Interviewer: What surface of the target does this binder cover?

Designer: Mostly loops, where aromatic side chains sit beside exposed backbone and polar groups. The target is large ribosomal subunit protein mL49 from Mycenaceae, and the binder is a helical, 94-residue minibinder. Every structure and effect on binding here comes from computation, with no experiment behind it.

Interviewer: The target sequence is: MALRTIASTSARHYFVPRNIRHHLPVYTDFRSGGAQCFIVLKSIQGNVPALAKDLSDTLFDPTHPAAARMRVEHHSNRLVIKGARPDWKDRVVDWLRERGF

The starting binder is: GLFARFDPEELRLARRLLRRLLDPRVLFREVMEALYEAFRARERAARSPEERERIARRYKEFNRAMAAVFLAVSGAASPEEKRRIVREILREAE

Computed backbone of the complex, before any changes:
């Protein structure tokens, strides 16, 4: 009753729960025989588009070459960062930790 | 409510975690760490692979419920409103 009303007022927020191993659900996914690297963020709760926008805007400084290369897409409770390198996994994990996840 | 399909042991844990959120000094991450430790203890005590799988599913459902709590309190305009929201969720977990 009150919970539905409260949930609707928090539509701009998101939450990323850790898995049973207490790790943030951030993974590397290699495509095209290793020629492409995606970073996948799973189990997102709440406003996935808002998380995608925040990552797009703030994962890298706008003047950094990676900001121009990075493409963030989302579907359901998942988010994929395309144009990535394997070391971006740790950067995304740090980004989430800085936000309290 | 958020915890409608939880068994009595799970409801006791949920109420314990929710009560901790009433303390303004407690971070949500600390509550989530307590949830993790409780489920890790259950996993260590599990006597079969089937029980471990059930525990993992329950942990995922618990995380979904706590995410809803997080989202609900994130919209609060004040610490007083946050506490009111948490107390209401607590009553529904009864």
């Amino acid at each position: 009753m009150a919970l539905r009303t409260i949930a609707s007022t928090s539509a701009r927020h998101y939450f990323v729960p850790r898995n049973i191993r207490h790790h943030l659900p951030v993974y590397t996914d290699f495509r095209s025989g290793g020629a492409q690297c995606f970073i996948v963020l799973k189990s997102i709760q709440g406003n996935v588009p808002a998380l995608a926008k925040d990552l797009s805007d703030t994962l890298f400084d706008p003047t950094h070459p990676a900001a121009a290369r990075m493409r963030v897409e989302h579907h359901s409770n998942r988010l994929v960062i395309k144009g990535a390198r394997p070391d971006w996994k740790d950067r995304v994990v740090d980004w989430l930790r800085e936000r309290g996840f | 409510g958020l915890f409608a399909r939880f068994d009595p042991e799970e409801l006791r844990l949920a109420r314990r975690l929710l009560r901790r959120l009433l303390d303004p000094r407690v971070l949500f991450r600390e509550v989530m760490e307590a949830l993790y430790e409780a489920f890790r203890a259950r996993e260590r005590a599990a006597r079969s692979p089937e029980e471990r799988e059930r525990i993992a599913r329950r942990y995922k459902e618990f995380n979904r419920a706590m995410a809803a709590v997080f989202l609900a309190v994130s919209g609060a305009a004040s610490p007083e409103e946050k506490r009111r929201i948490v107390r209401e969720i607590l009553r529904e977990a009864e």

Each design modifies the incumbent, the best so far. Binder Asp7 sits in a loop without lasting target contact. What happens to binding with D7S?

Designer: Predicted binding is roughly unchanged, so the start remains the incumbent. Serine doesn't engage the target either, which probably explains it.

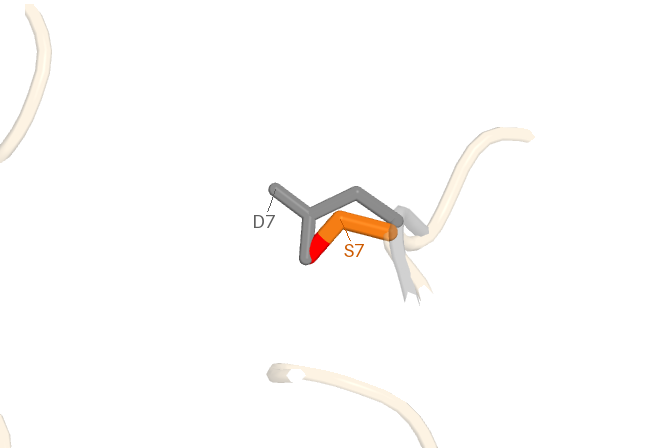
D7S, with no target residue near enough to draw; close-ups show old side chains gray, new ones orange and target residues blue. Dashes in these pictures mark polar contacts in a single prediction; only those that persist from model to model count as bonds in the text.

Interviewer: Binder Arg40 in helix 2 and Ala56 in helix 3 have no regular target partners. Is R40E with A56T an upgrade?

Designer: Yes, a predicted upgrade, and both carry forward. The binder shifts, its Thr56 grazes target Ile20, and its Tyr59 gains a hydrogen bond to target Arg18's backbone. Less positive charge may suit this basic loop, but neither substitution can be credited alone.

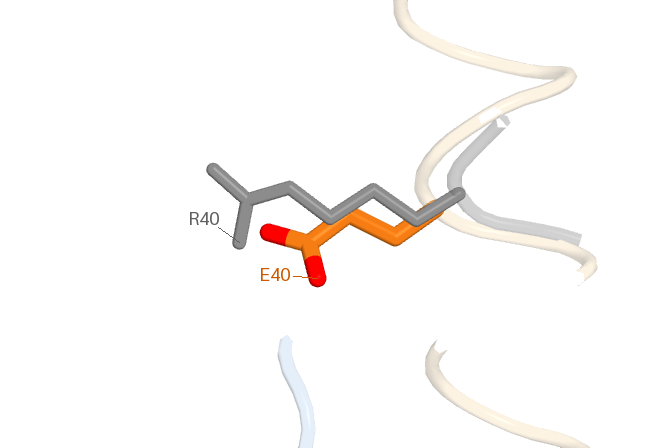
R40E, with no target residue within drawing range.

Interviewer: Binder Phe70, in helix 3, rests against target Phe15 and Phe101. What's the effect of F70R?

Designer: Negative, strongly so in the prediction. No reliable pose emerges, so the new contacts are unknown. A charged side chain probably suits this aromatic patch poorly.

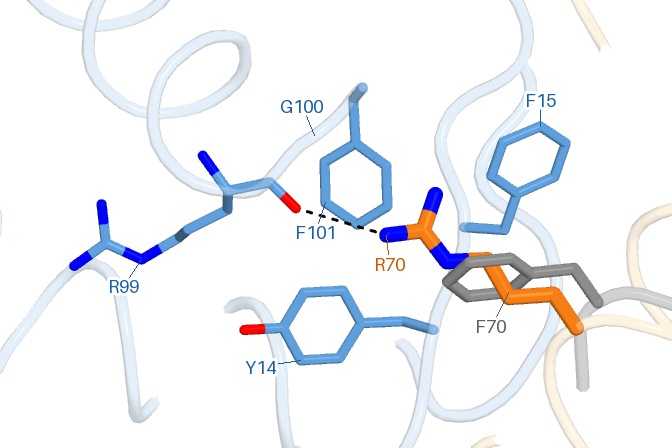
F70R with target Tyr14, Phe15 and Phe101.

Interviewer: One turn away, binder Ala67 lies against target Phe15 and Gln45. What happens with A67G?

Designer: Modelled binding improves greatly, making this the incumbent. Glycine only brushes those residues, while binder Asn63 gains a backbone hydrogen bond to target Gln45. Glycine usually costs helix stability, but losing the methyl may let this helix settle closer.

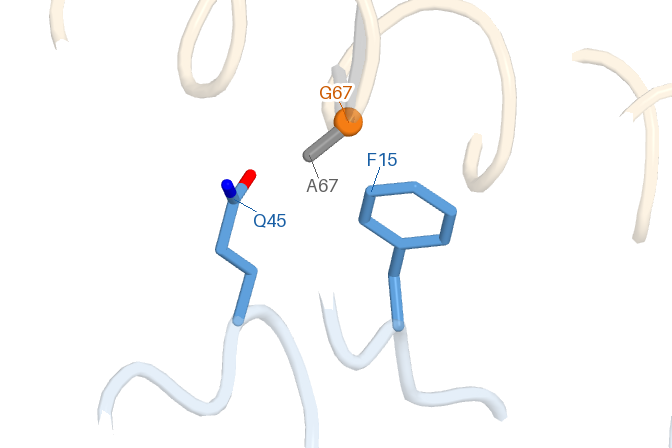
A67G with target Phe15 and Gln45.

Interviewer: Binder Phe39, in helix 2, lacks a consistent target contact, while Phe70 meets target Phe15 and Phe101. Is F39M with F70I an upgrade?

Designer: No, a large predicted downgrade. Binder Ile70 keeps target Phe15 but loses Phe101. The pose moves, with binder Met39 skimming target Ile20 and binder Glu33 meeting target His22. Isoleucine may be too short to span both rings, though F39M could contribute.

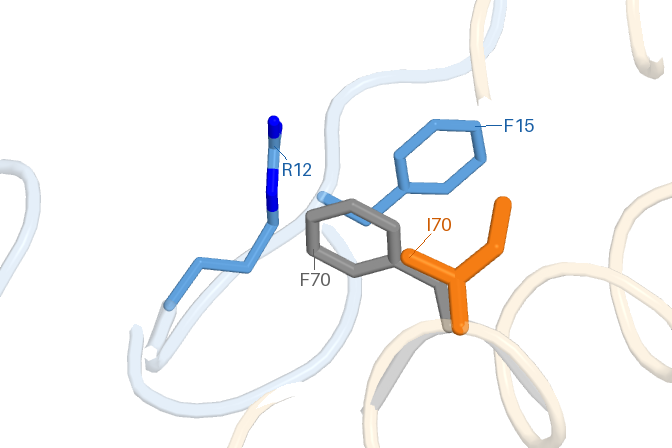
F70I with target Arg12 and Phe15.

Interviewer: In helix 3, binder Ala68 grazes target Gln45, and binder Leu71 nestles against target His13, Tyr14 and Gly46. What's the effect of A68S with L71V?

Designer: Negative, by a wide computed margin. Binder Val71 touches target Ser10 and His13 but loses Tyr14 and Gly46. Binder Ser68 brushes target Ile6 and Gln45, and binder Leu2 picks up target Leu3. Valine's shorter reach is a plausible cause, although both new residues also favor helices less.

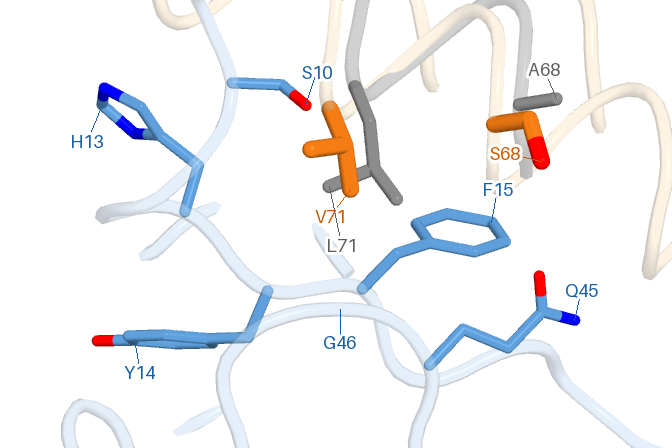
L71V and A68S with target Ser10, His13, Tyr14, Gln45 and Gly46.

Interviewer: Binder Tyr59, in helix 3, hydrogen-bonds to the backbone of target Arg18 and Asn19 and leans on Asn19 and Ile20. What happens with Y59F?

Designer: Predicted binding improves, and Phe59 joins the incumbent. The ring keeps its packing while the hydrogen bonds disappear. Perhaps they don't repay the cost of stripping water from the hydroxyl; the contacts alone don't explain the gain.

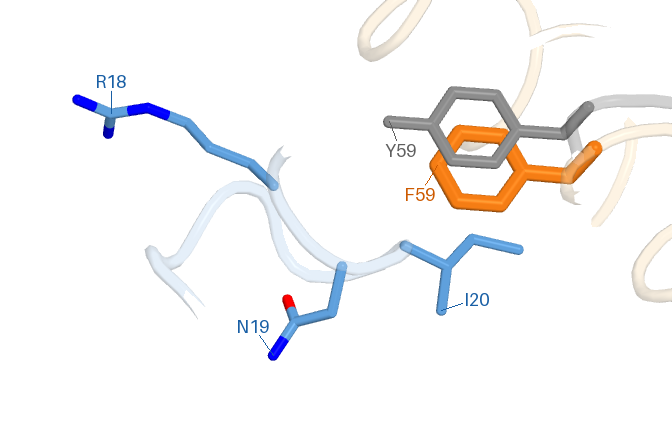
Y59F with target Arg18, Asn19 and Ile20.

Interviewer: Binder Glu43, in helix 2, touches target Ile20 and forms a salt bridge with Arg21. The binder's loop residue Gly75 skims target Thr9 and His13. Is E43L with G75Q an upgrade?

Designer: No, more of a predicted sidegrade, so neither is kept. Binder Leu43 retains target Ile20 without the salt bridge, and binder Gln75 finds no stable partner. That suggests the bridge is dispensable, as exposed ones often are.

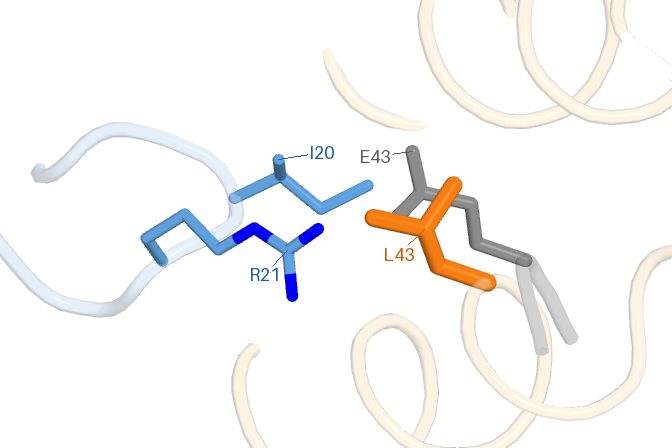
E43L with target Ile20 and Arg21.

Interviewer: Binder Met32, in helix 2, presses on target Phe15, and binder Phe70 on target Phe15 and Phe101. What's the effect of M32L with F70Y?

Designer: Neutral, as modelled, and the incumbent stays. Both replacements keep those partners, probably because they preserve a nonpolar chain and a ring. Target His22 trades binder Tyr36 for binder Glu43 and Phe59. Binder Phe28 loses target Phe15, and binder Tyr36 loses its bond to target Arg18's backbone, so gains and losses may cancel.

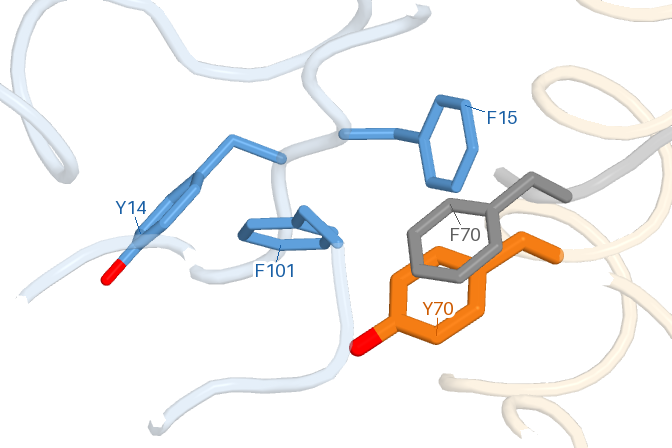
F70Y with target Tyr14, Phe15 and Phe101.

Interviewer: Binder Arg29, in helix 2, lies against target Gly100. What happens with R29D?

Designer: Binding is predicted to get much weaker. Aspartate hardly reaches that glycine. With target Arg18 and Arg97 nearby, a negative charge might look attractive, but the long side chain's packing seems to matter more.

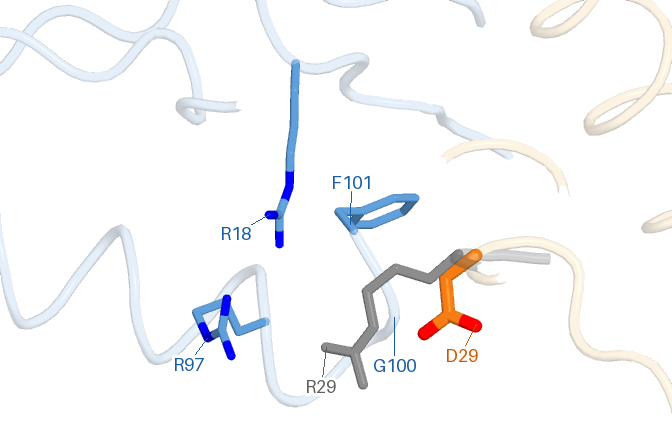
R29D with target Arg18, Arg97, Gly100 and Phe101.

Interviewer: Binder Gly67 makes only glancing contact with target Phe15 and Gln45. Is G67I an upgrade?

Designer: No, a steep computed downgrade. Isoleucine contacts target Phe15, Pro17 and Gln45, but binder Met32 loses target Phe15, and binder Asn63 loses target Pro17 and its bond to Arg18's backbone. The added bulk apparently props its neighbors away from the surface.

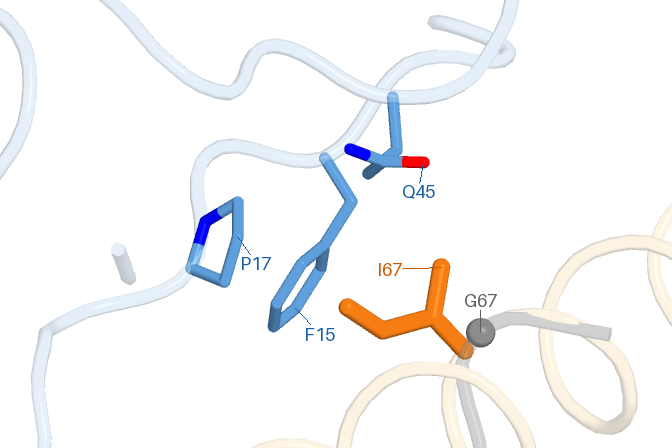
G67I with target Phe15, Pro17 and Gln45.

Interviewer: Binder Glu40 has no persistent target contact, and binder Arg64, in helix 3, just reaches target Gln45. Your word for E40Y with R64N?

Designer: Negative, in the prediction. Binder Tyr40 brushes target Ile20, Arg21 and His22. Binder Asn64 hydrogen-bonds to target Gln45, while binder Asn63 loses its backbone bond to that residue. This may be a poor exchange, though the tyrosine's share is unknown.

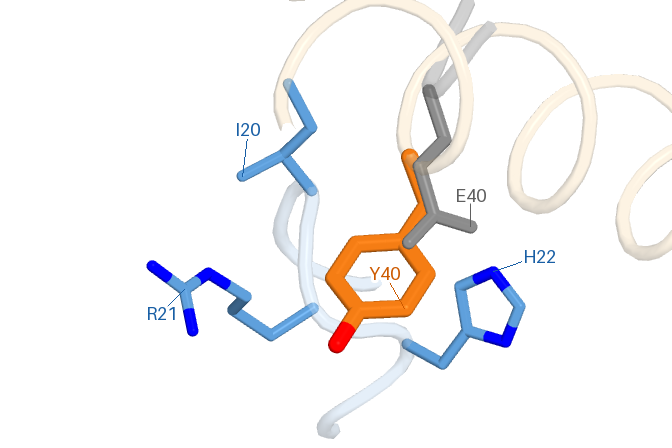
E40Y with target Ile20, Arg21 and His22.

Interviewer: Binder Glu43 engages target Ile20 and Arg21, and binder Ala68 lightly touches target Gln45. What happens if we go with E43D and A68G?

Designer: Nothing really; expected binding is about the same, and neither carries forward. Aspartate preserves the packing and salt bridge, and glycine still grazes target Gln45, so the trimmed atoms probably contribute little.

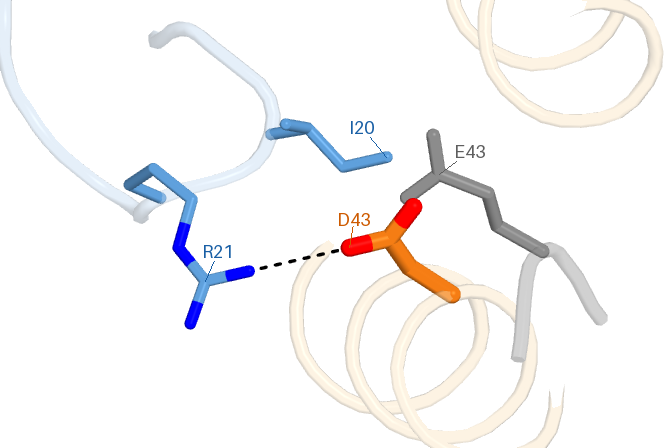
E43D with target Ile20 and Arg21.

Interviewer: Back to binder Gly67, at the edge of contact with target Phe15 and Gln45. Is G67S an upgrade?

Designer: No, a predicted downgrade. Serine presses against both, and binder Asn63 loses its backbone bond to target Gln45. Together with alanine and isoleucine, this suggests that even a small side chain gets in the way.

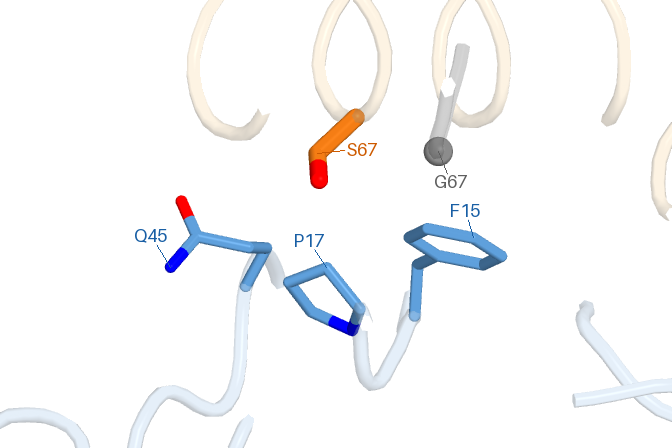
G67S with target Phe15, Pro17 and Gln45.

Interviewer: Take that same glycine and binder Ile85, in helix 4, which has no regular target partner. What's the effect of G67W with I85Q?

Designer: Negative, heavily so as computed, with no trustworthy pose to inspect. Tryptophan probably cannot fit, but a polar residue at binder position 85 might also disturb the fold.

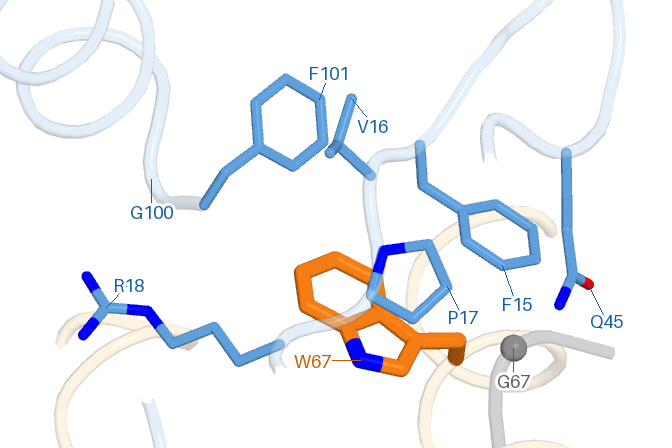
G67W with target Phe15, Pro17, Gln45 and Phe101.

Interviewer: Binder Phe28, in helix 2, sits against target Phe15, while binder Ala72, in helix 3, has no lasting contact in the incumbent. What happens with F28W and A72R?

Designer: Modelled binding hardly moves, and the incumbent holds. Tryptophan covers target Phe15 and Gly100, and the new arginine stays unengaged. In a shifted pose, binder Arg29 leaves target Gly100 to bond with Glu98's backbone. Binder Tyr36 exchanges its bond to target Arg18's backbone for another to that residue, and releases target His22, which bonds to binder Glu43. These trades appear to balance.

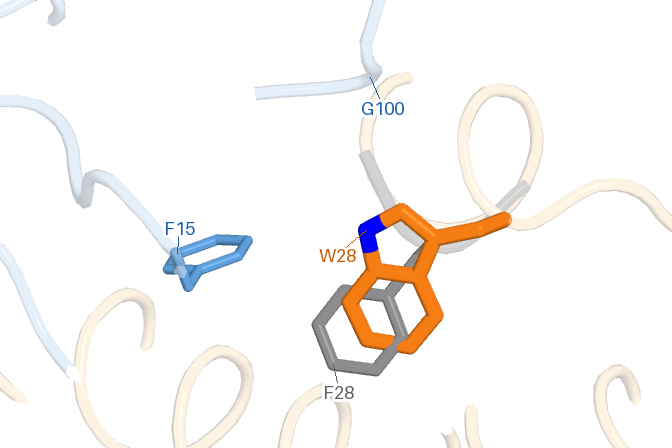
F28W with target Phe15 and Gly100.

Interviewer: Binder Asn63 touches target Pro17, bonds to Arg18's backbone and has a backbone bond to Gln45. Binder Glu43 still meets target Ile20 and Arg21. Is E43D with N63L an upgrade?

Designer: Yes, a predicted upgrade, and the new incumbent. Binder Asp43 keeps the same contacts. Binder Leu63 retains target Pro17 and the Gln45 bond but gives up the Arg18 bond. Leucine favors helices and may suit proline's nonpolar ring. E43D's neutral result alongside A68G points toward N63L, without isolating it.

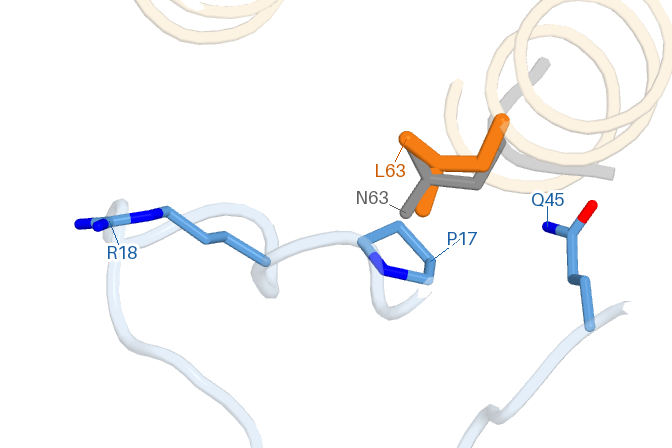
N63L with target Pro17, Arg18 and Gln45.

Interviewer: Binder Phe70 still spans target Phe15 and Phe101. What's the effect of F70Y alone?

Designer: Neutral, by prediction, so phenylalanine stays. Tyrosine reaches both partners. Set against arginine and isoleucine, this suggests the aromatic ring matters and the hydroxyl adds little.

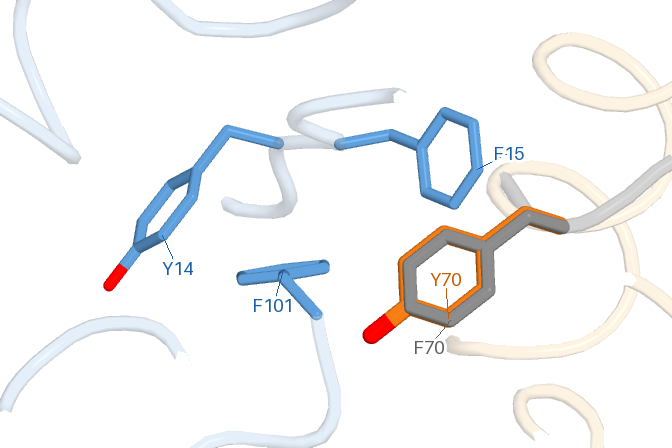
F70Y with target Tyr14, Phe15 and Phe101.

Interviewer: Binder Met32 rests on target Phe15, and binder Glu40 now grazes target Ile20 and His22. What happens with M32I and E40T?

Designer: Predicted binding gets far weaker. Yet isoleucine still touches target Phe15, and threonine hydrogen-bonds to target His22 and Ile20's backbone, so the contacts don't explain it. Both residues branch next to the backbone, which might strain helix 2.

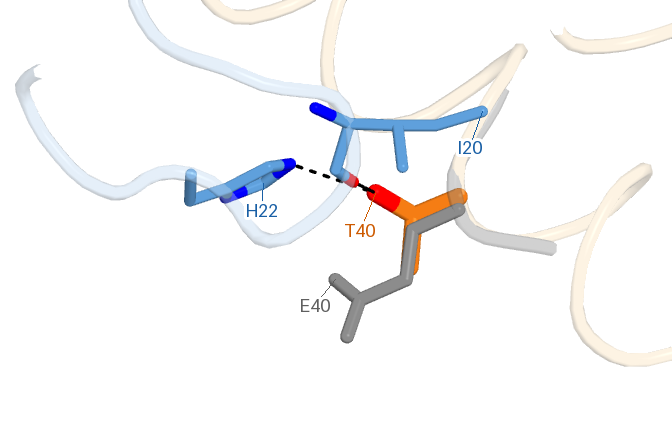
E40T with target Ile20 and His22.

Interviewer: Which design ranks best overall?

Designer: The one carrying R40E, E43D, A56T, Y59F, N63L and A67G. Its predicted binding is far better than the start's, and its interface is modelled with confidence. Its sequence is: GLFARFDPEELRLARRLLRRLLDPRVLFREVMEALYEAFEARDRAARSPEERERITRRFKEFLRAMGAVFLAVSGAASPEEKRRIVREILREAE

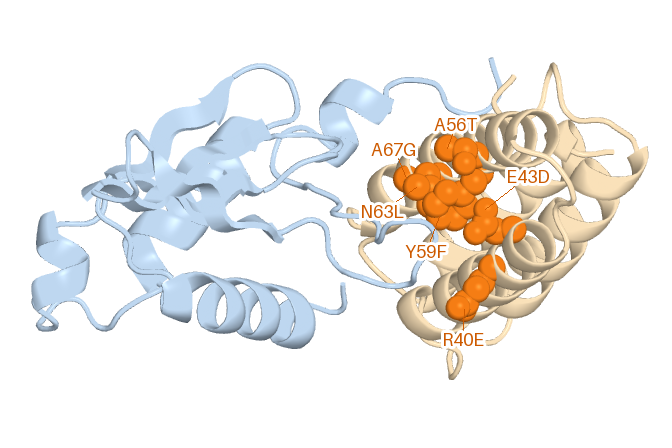
The whole final complex, with the target pale blue, the binder pale orange and side chains that differ from the start as orange spheres.

Interviewer: What does this target want from a binder?

Designer: The predictions favor a close, largely nonpolar fit around target Phe15. On the binder, that means glycine at 67, phenylalanine or tyrosine at 70, an aromatic at 28, and methionine or perhaps leucine at 32. Binder Leu71 and Arg29 appear to need their reach, toward target Tyr14 and Gly100 respectively.

Along the target loop from Pro17 to His22, they favor phenylalanine at binder position 59 and probably leucine at 63, even at the expense of hydrogen bonds. Binder Tyr36 supplies a bond to that loop's backbone, position 43 tolerates acids or leucine, and Glu40 and Thr56 are supported only as a pair.

They disfavor every side chain tried at binder position 67, arginine at 70 and aspartate at 29. Designs with beta-branched residues at 32, 40, 70 or 71 also fare poorly, though each involves paired substitutions. Above all, they argue against adding a contact that costs neighboring residues their fit.